# Side-chain changes in a minibinder against a Brevibacillus DUF2642 protein

The target is a DUF2642 domain-containing protein from Brevibacillus. The site considered here spans several strands, nearby loops and a short helical segment.

Target sequence: MASISPNSHIPLPGTPLYQLLSQGIGSAIEVRTIGGEIKGKLTGVTTGVISLQTEDASILHIVFQTVISFSFVK

Starting minibinder, 94 residues: GVKIEEEKNIIIIDVNIKGRRMPKQKIIFPAEENESWKEELIKAAESVEKVLGKEVKDLLKKEIKKYKNLKDFKDFIIKEGAELIEEAIKKELQ

All structures and effects described here come from computational prediction, not from measurement. Each design alters the template, meaning the best binder so far. Residues belong to the binder unless labelled as the target's.

## 1. Position 22

The first mutation is M to I at position 22, in a loop. The starting binder cannot be placed reliably on the target, so the partners of M22 are unknown. The design is predicted to bind more tightly and becomes the template. I22 makes no consistent contact, leaving the gain unexplained.

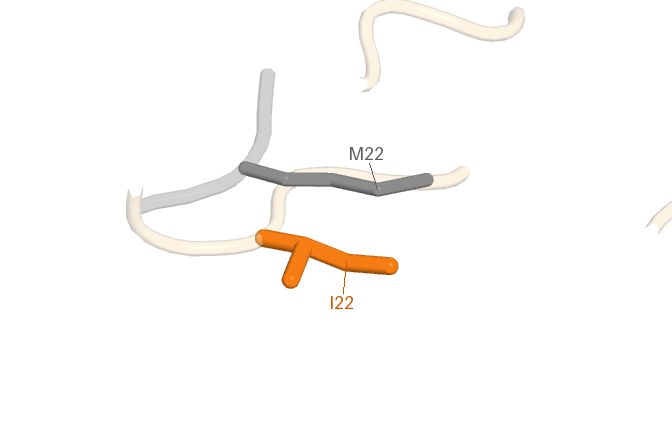
M to I at position 22, with the old side chain gray and the new one orange; target residues, otherwise blue, are too distant to be drawn. Dashes in these pictures mark polar contacts in a single prediction; the description keeps to bonds found in a majority of the models.

## 2. Positions 26, 28 and 40

This design combines K to L at position 26, I to L at position 28 and E to K at position 40. On strand 3, K26 forms a salt bridge with target D56, touches target S58 and L60, and pairs its backbone with target I59 and H61. I28 also meets target L60, while E40, on helix 1, lies against target V63 and Q65.

The mutations are predicted to diminish binding, and no reliable placement remains. Losing the salt bridge may contribute.

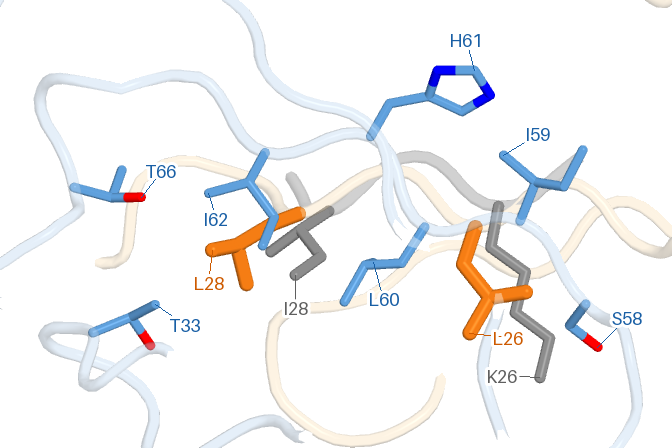
K to L at position 26 and I to L at position 28, beside target S58 to I62.

## 3. Positions 28, 43 and 48

I to F at position 28 accompanies two helix 1 mutations, K to G at position 43 and V to R at position 48. I28 rests on target L60 and V48 on target H61, while K43 grazes target T46 to V49, I10 and Q65.

The design is predicted to bind far more weakly, with no dependable pose. Phenylalanine may crowd the strand, glycine may loosen the helix, or arginine may disrupt nonpolar packing.

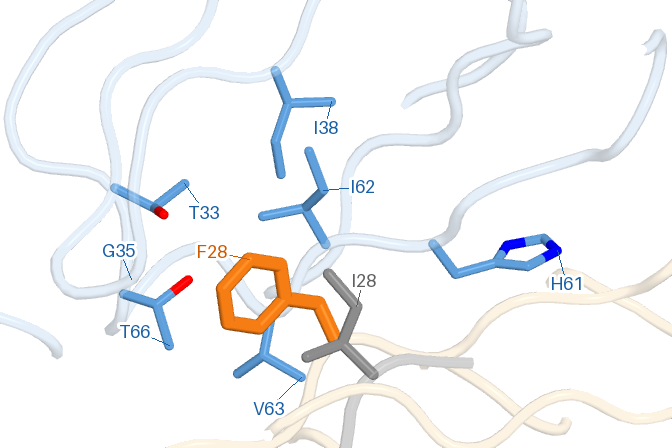
I to F at position 28, near target I38, I62 and T66.

## 4. Positions 26, 28 and 50

The mutations are K to V at position 26, I to K at position 28 and K to E at position 50. K26 pairs with target D56, I28 contacts target L60, and K50 reaches from helix 1 to target T46.

Together they are predicted to diminish binding sharply, and the pose becomes uncertain. A charge placed against target L60 is one plausible cost, the missing salt bridge another.

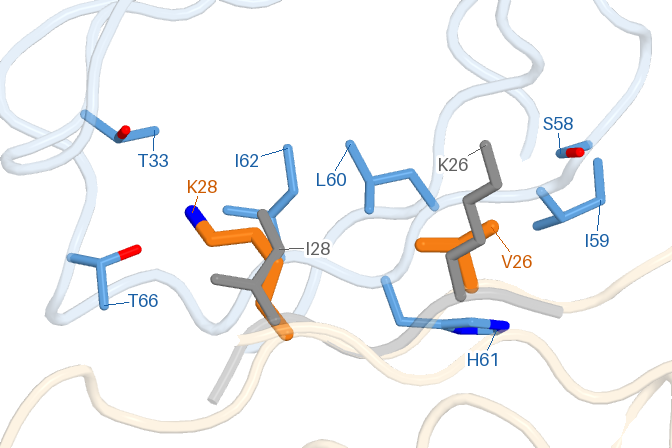
I to K at position 28 and K to V at position 26, overlaid on the template's pose beside target S58 to I62.

## 5. Positions 23, 25 and 27

Here P to K at position 23 joins Q to P at position 25 and I to L at position 27. Loop residue P23 and strand residue Q25 touch target I59; Q25 also hydrogen-bonds to target H61, which I27 only brushes.

This binder is predicted to bind much more weakly and cannot be docked with confidence. Proline lacks a backbone NH and probably distorts strand 3.

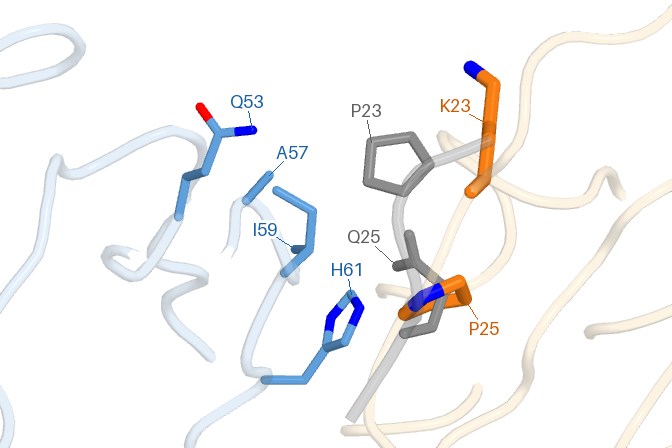
P to K at position 23 and Q to P at position 25, overlaid on the template's pose near target I59 and H61.

## 6. Positions 10, 25 and 27

This design carries I to V at position 10, Q to E at position 25 and I to L at position 27. I10, on strand 2, has no regular partner; Q25 engages target I59 and H61, and I27 skims that histidine.

The combination is predicted to boost binding greatly, and all three mutations enter the template. In a shifted pose, V10 nestles against target I34, G35 and T66, E25 keeps the hydrogen bond and packs against target I59 and H61, and L27 covers target H61 and V63. K8, N9 and I22 gain contacts, while P23, K24 and K26 shed some. Broader nonpolar packing probably helps, though no single mutation can be credited.

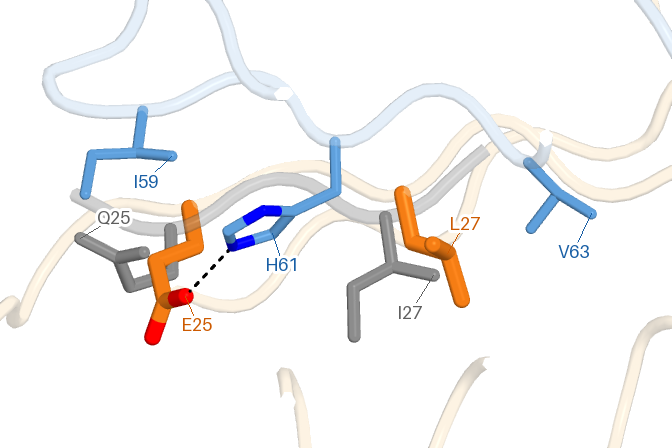
Q to E at position 25 and I to L at position 27, with target I59, H61 and V63.

## 7. Positions 7, 8 and 29

E to R at position 7 comes with K to M at position 8 and F to D at position 29. Target G35 lightly meets E7 on strand 1 and supports loop residue K8; F29 grazes target V63 and T66.

The design is predicted to bind far more weakly, without a settled pose. These modest contacts explain little, although aspartate in place of phenylalanine could destabilize the binder's fold.

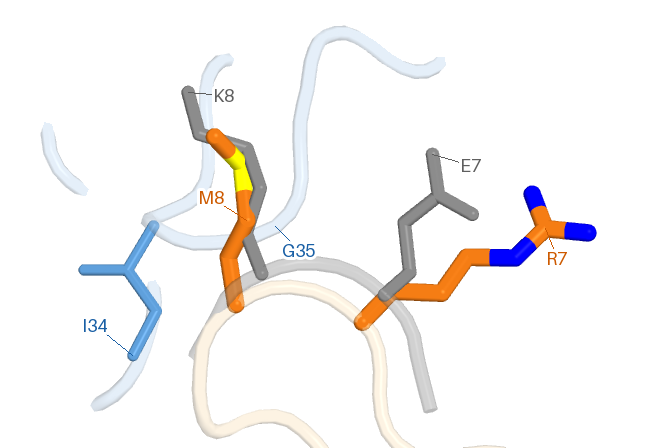
K to M at position 8 and E to R at position 7, near target I34 and G35.

## 8. Positions 28, 29 and 43

The mutations are I to L at position 28, F to N at position 29 and K to S at position 43. I28 now sits against target L60 and I62, its backbone bonded to target H61 and V63. F29 brushes target V63 and T66, and K43 target Q65.

They are predicted to diminish binding severely, leaving the placement unresolved. Isoleucine and phenylalanine both favor strands, so replacing them may weaken the backbone pairing.

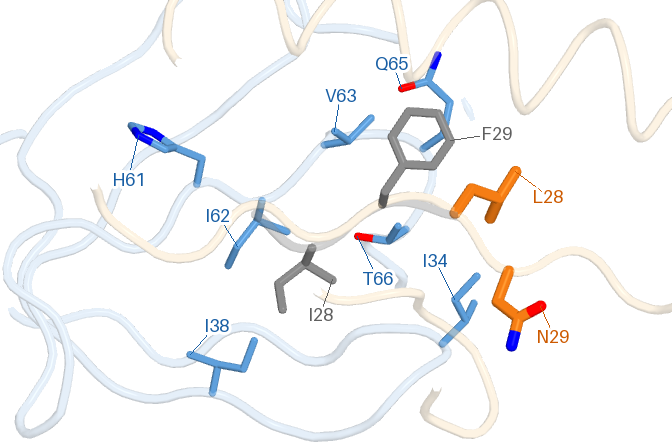
I to L at position 28 and F to N at position 29, overlaid on the template's pose near target H61 to V63.

## 9. Position 40

E to N at position 40 removes a helix 1 charge that only just reaches target Q65. Predicted binding is essentially unchanged, and the template stays. N40 makes the same glancing contact, suggesting that the negative charge contributes little.

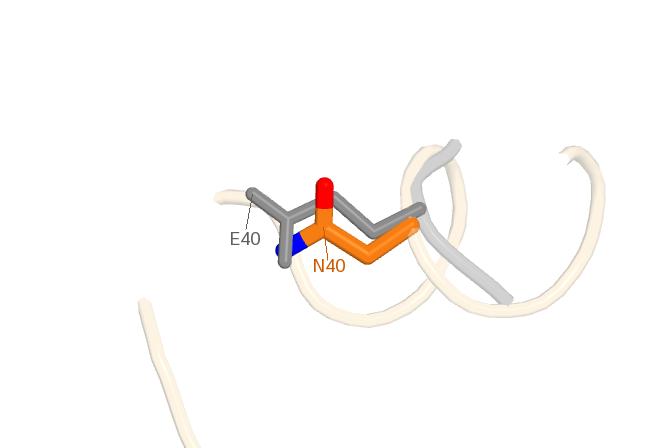
E to N at position 40, with no target residue near enough to draw.

## 10. Positions 24, 25 and 28

Strand 3 receives K to W at position 24, E to Q at position 25 and I to M at position 28. K24 skims target S58 and I59, E25 hydrogen-bonds to target H61, and I28 contacts target L60 and I62.

The result is predicted to bind much more weakly and has no trustworthy pose. Flexible methionine or bulky tryptophan may fit poorly, but their effects cannot be separated.

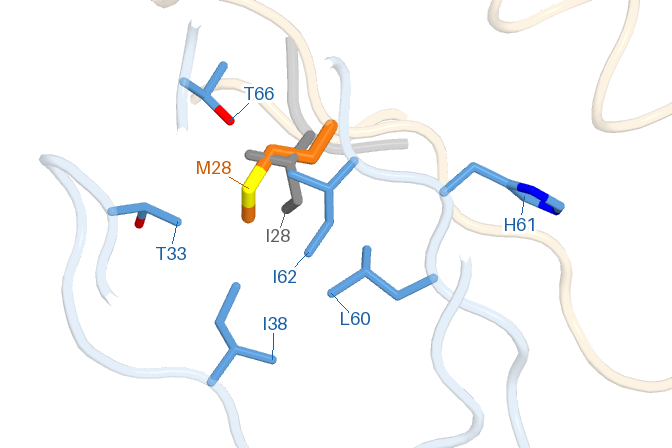
I to M at position 28, among target I38, L60, I62 and T66.

## 11. Positions 27, 28 and 30

This design makes L to E at position 27, I to L at position 28 and P to E at position 30. L27 lies on target H61 and V63, I28 on target L60 and I62, and P30 on target V63 and T66.

These mutations are predicted to diminish binding greatly, and no clear pose emerges. Carboxylates are probably costly to bury around nonpolar target V63.

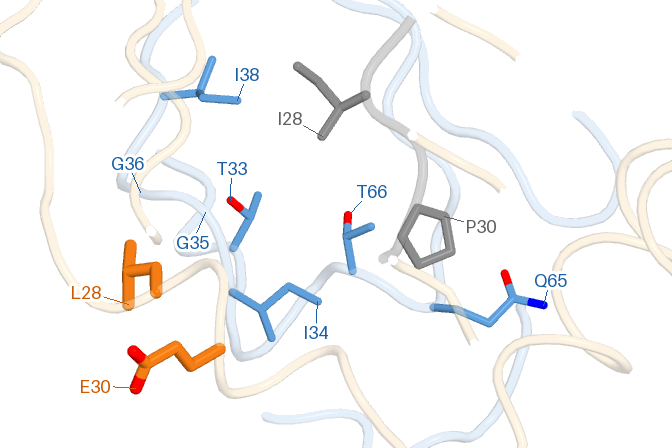
I to L at position 28 and P to E at position 30, overlaid on the template's pose near target I34, I38 and T66.

## 12. Positions 25, 40 and 51

E to Q at position 25 is combined with E to F at position 40 and V to F at position 51. E25 and helix residue V51 both contact target H61, while E40 grazes target Q65.

The design is predicted to bind more weakly. Q25 retains the hydrogen bond, F40 packs against target V63 and Q65, and F51 against target I59 and H61. However, the pose shifts, and K8, N9 and V10 lose contacts with target I34 or G35. The larger rings may tilt the binder away from that loop.

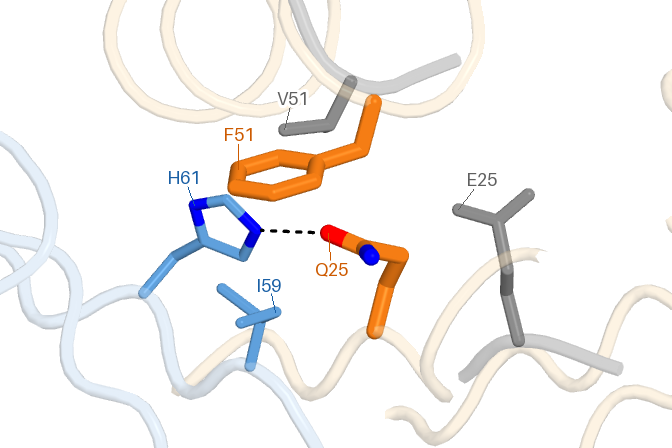
V to F at position 51 and E to Q at position 25 beside target I59 and H61, with the template laid onto the new pose.

## 13. Position 26

K to F at position 26 replaces the lysine that bridges to target D56 and lies along target L60. Alone, it is predicted to diminish binding sharply, and the binder loses its defined placement. Lysine probably suits this spot because it offers a slim nonpolar stem and a charged tip, which a rigid ring cannot mimic.

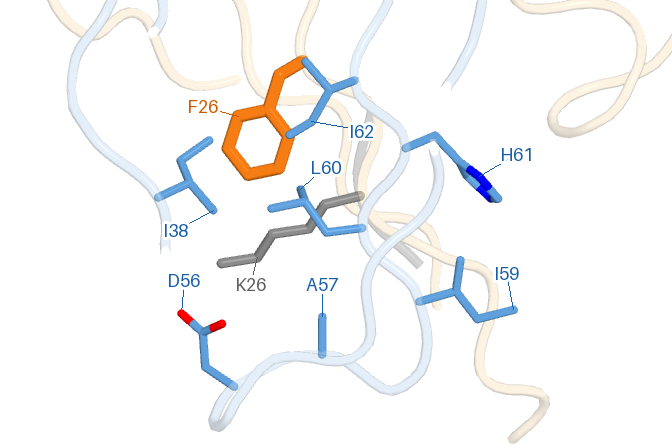
K to F at position 26, overlaid on the template's pose near target D56, A57 and L60.

## 14. Positions 5, 7 and 40

Strand 1 takes E to Y at position 5 and E to Q at position 7, alongside E to N at position 40. E5 has no lasting contact, E7 brushes target G35, and E40 target Q65.

This design is predicted to bind more tightly and becomes the template. Q7 hydrogen-bonds to the backbone of target G35, and K24 gains backbone pairing with target I59. Y5 finds no steady partner and N40 was neutral alone, so Q7, whose amide can donate a hydrogen bond, is a plausible but unproven contributor.

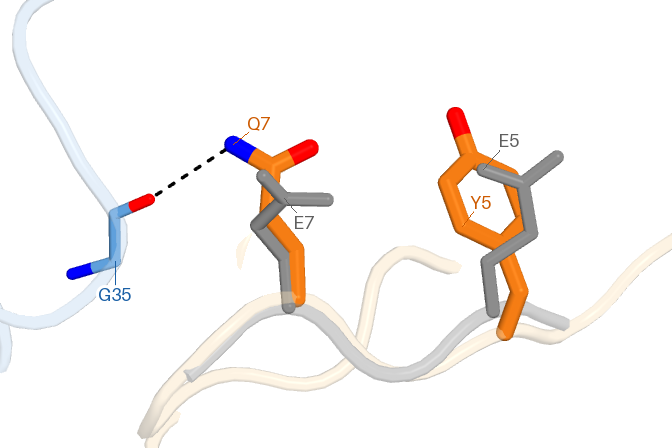
E to Q at position 7 and E to Y at position 5, with target G35.

## 15. Position 44

A to W at position 44 enlarges a helix 1 residue in slight contact with target V63 and Q65. The mutant is predicted to bind far more weakly and has no reliable pose. There is probably too little room for an indole between helix and target.

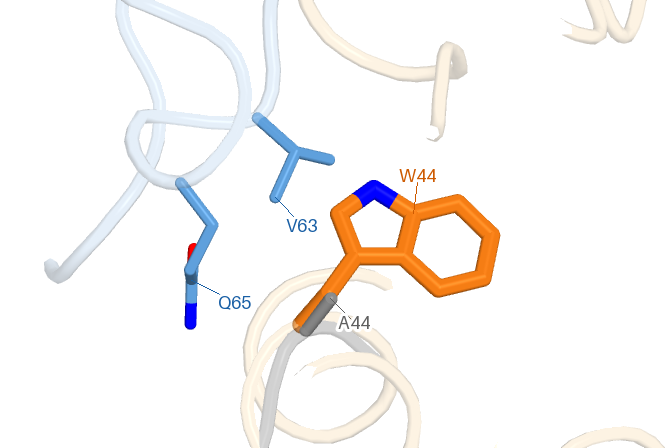
A to W at position 44, overlaid on the template's pose beside target V63 and Q65.

## 16. Positions 7, 10 and 24

The mutations are Q to E at position 7, V to A at position 10 and K to F at position 24. Q7 bonds to target G35, V10 touches target I34, G35 and T66, and K24 pairs with the backbone of target S58 and I59.

They are predicted to diminish binding greatly. E7 and A10 merely graze target I34 and G35, F24 pairs only with target I59, and E32 and S47 also lose contacts. A looser hold on the target loop may be partly responsible.

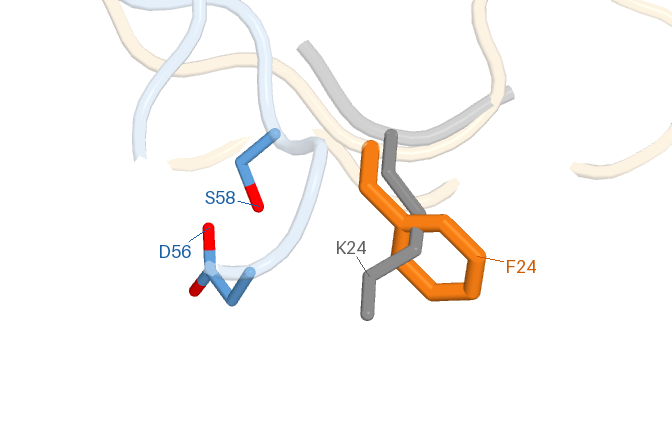
K to F at position 24, near target D56 and S58.

## 17. Positions 8, 26 and 44

K to Q at position 8 joins K to R at position 26 and A to G at position 44. K8 meets target G35, K26 now rests on target A57 and L60, and A44 skims target V63 and Q65.

The design is predicted to bind much more weakly. The new residues keep most contacts, but R26 leaves target A57, and Q7 and K24 lose their hydrogen bonds. Arginine's bulk or glycine's flexibility may disturb the alignment.

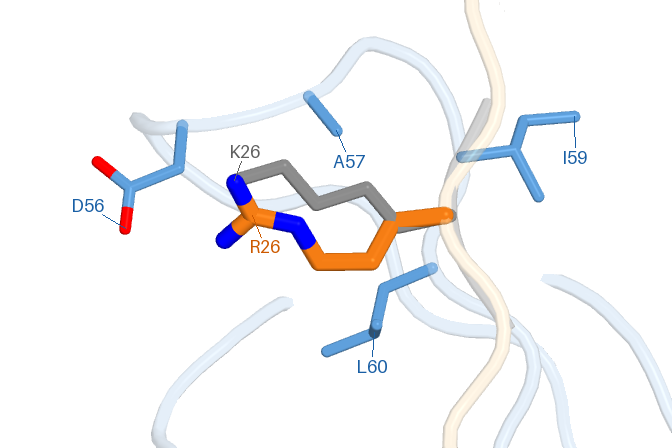
K to R at position 26, with target D56, A57, I59 and L60.

## 18. Position 30

P to K at position 30 replaces a strand 3 ring seated on target V63 and T66. The mutation is predicted to diminish binding steeply. K30 reaches target I34, Q65 and T66, adding a backbone hydrogen bond to the last, but Q7, K24 and K26 lose contacts with target G35, S58 and A57, respectively. Compact proline may keep the wider interface aligned.

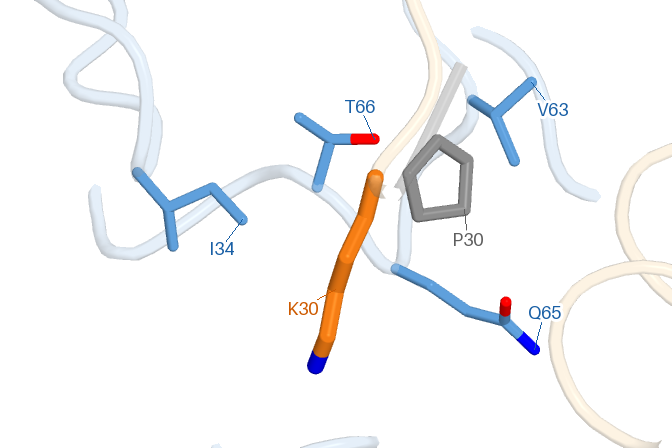
P to K at position 30, with target I34, V63, Q65 and T66.

## What the predictions favor

The best binder is design 14, predicted to bind far more tightly than the start, with a confidently modelled interface. Its new residues are Y5, Q7, V10, I22, E25, L27 and N40.

Its sequence: GVKIYEQKNVIIIDVNIKGRRIPKEKLIFPAEENESWKENLIKAAESVEKVLGKEVKDLLKKEIKKYKNLKDFKDFIIKEGAELIEEAIKKELQ

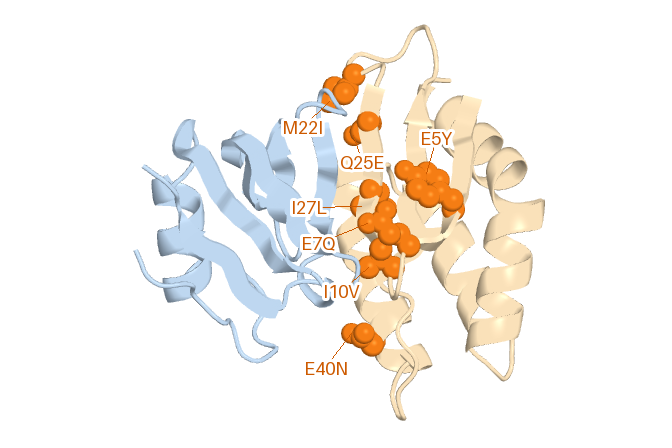
The whole complex, with the target pale blue, the binder pale orange and side chains that differ from the start as orange spheres.

The predictions favor a binder strand that pairs through positions 24, 26 and 28 with the backbone of target S58, I59, H61 and V63. Along it, they favor glutamate at 25 for target H61, lysine at 26, leucine at 27 and proline at 30. I28 fits among target I38, L60, I62 and T66; every design replacing it fares worse, although each carries other mutations.

A second foothold lies at target I34 and G35, where the preferred combination is an amide at 7 and valine at 10, supported by K8, N9 and E32. Helix 1 adds S47, K50 and V51 against target T46 to G48 and H61.

The clearest things to avoid are phenylalanine at 26, lysine at 30 and tryptophan in place of the small alanine at 44. Combined mutations also argue against proline at 25 and polar replacements at 27 to 29. Extra local contacts do not improve predicted binding here when the hold on the target's I34 and G35 loop slips.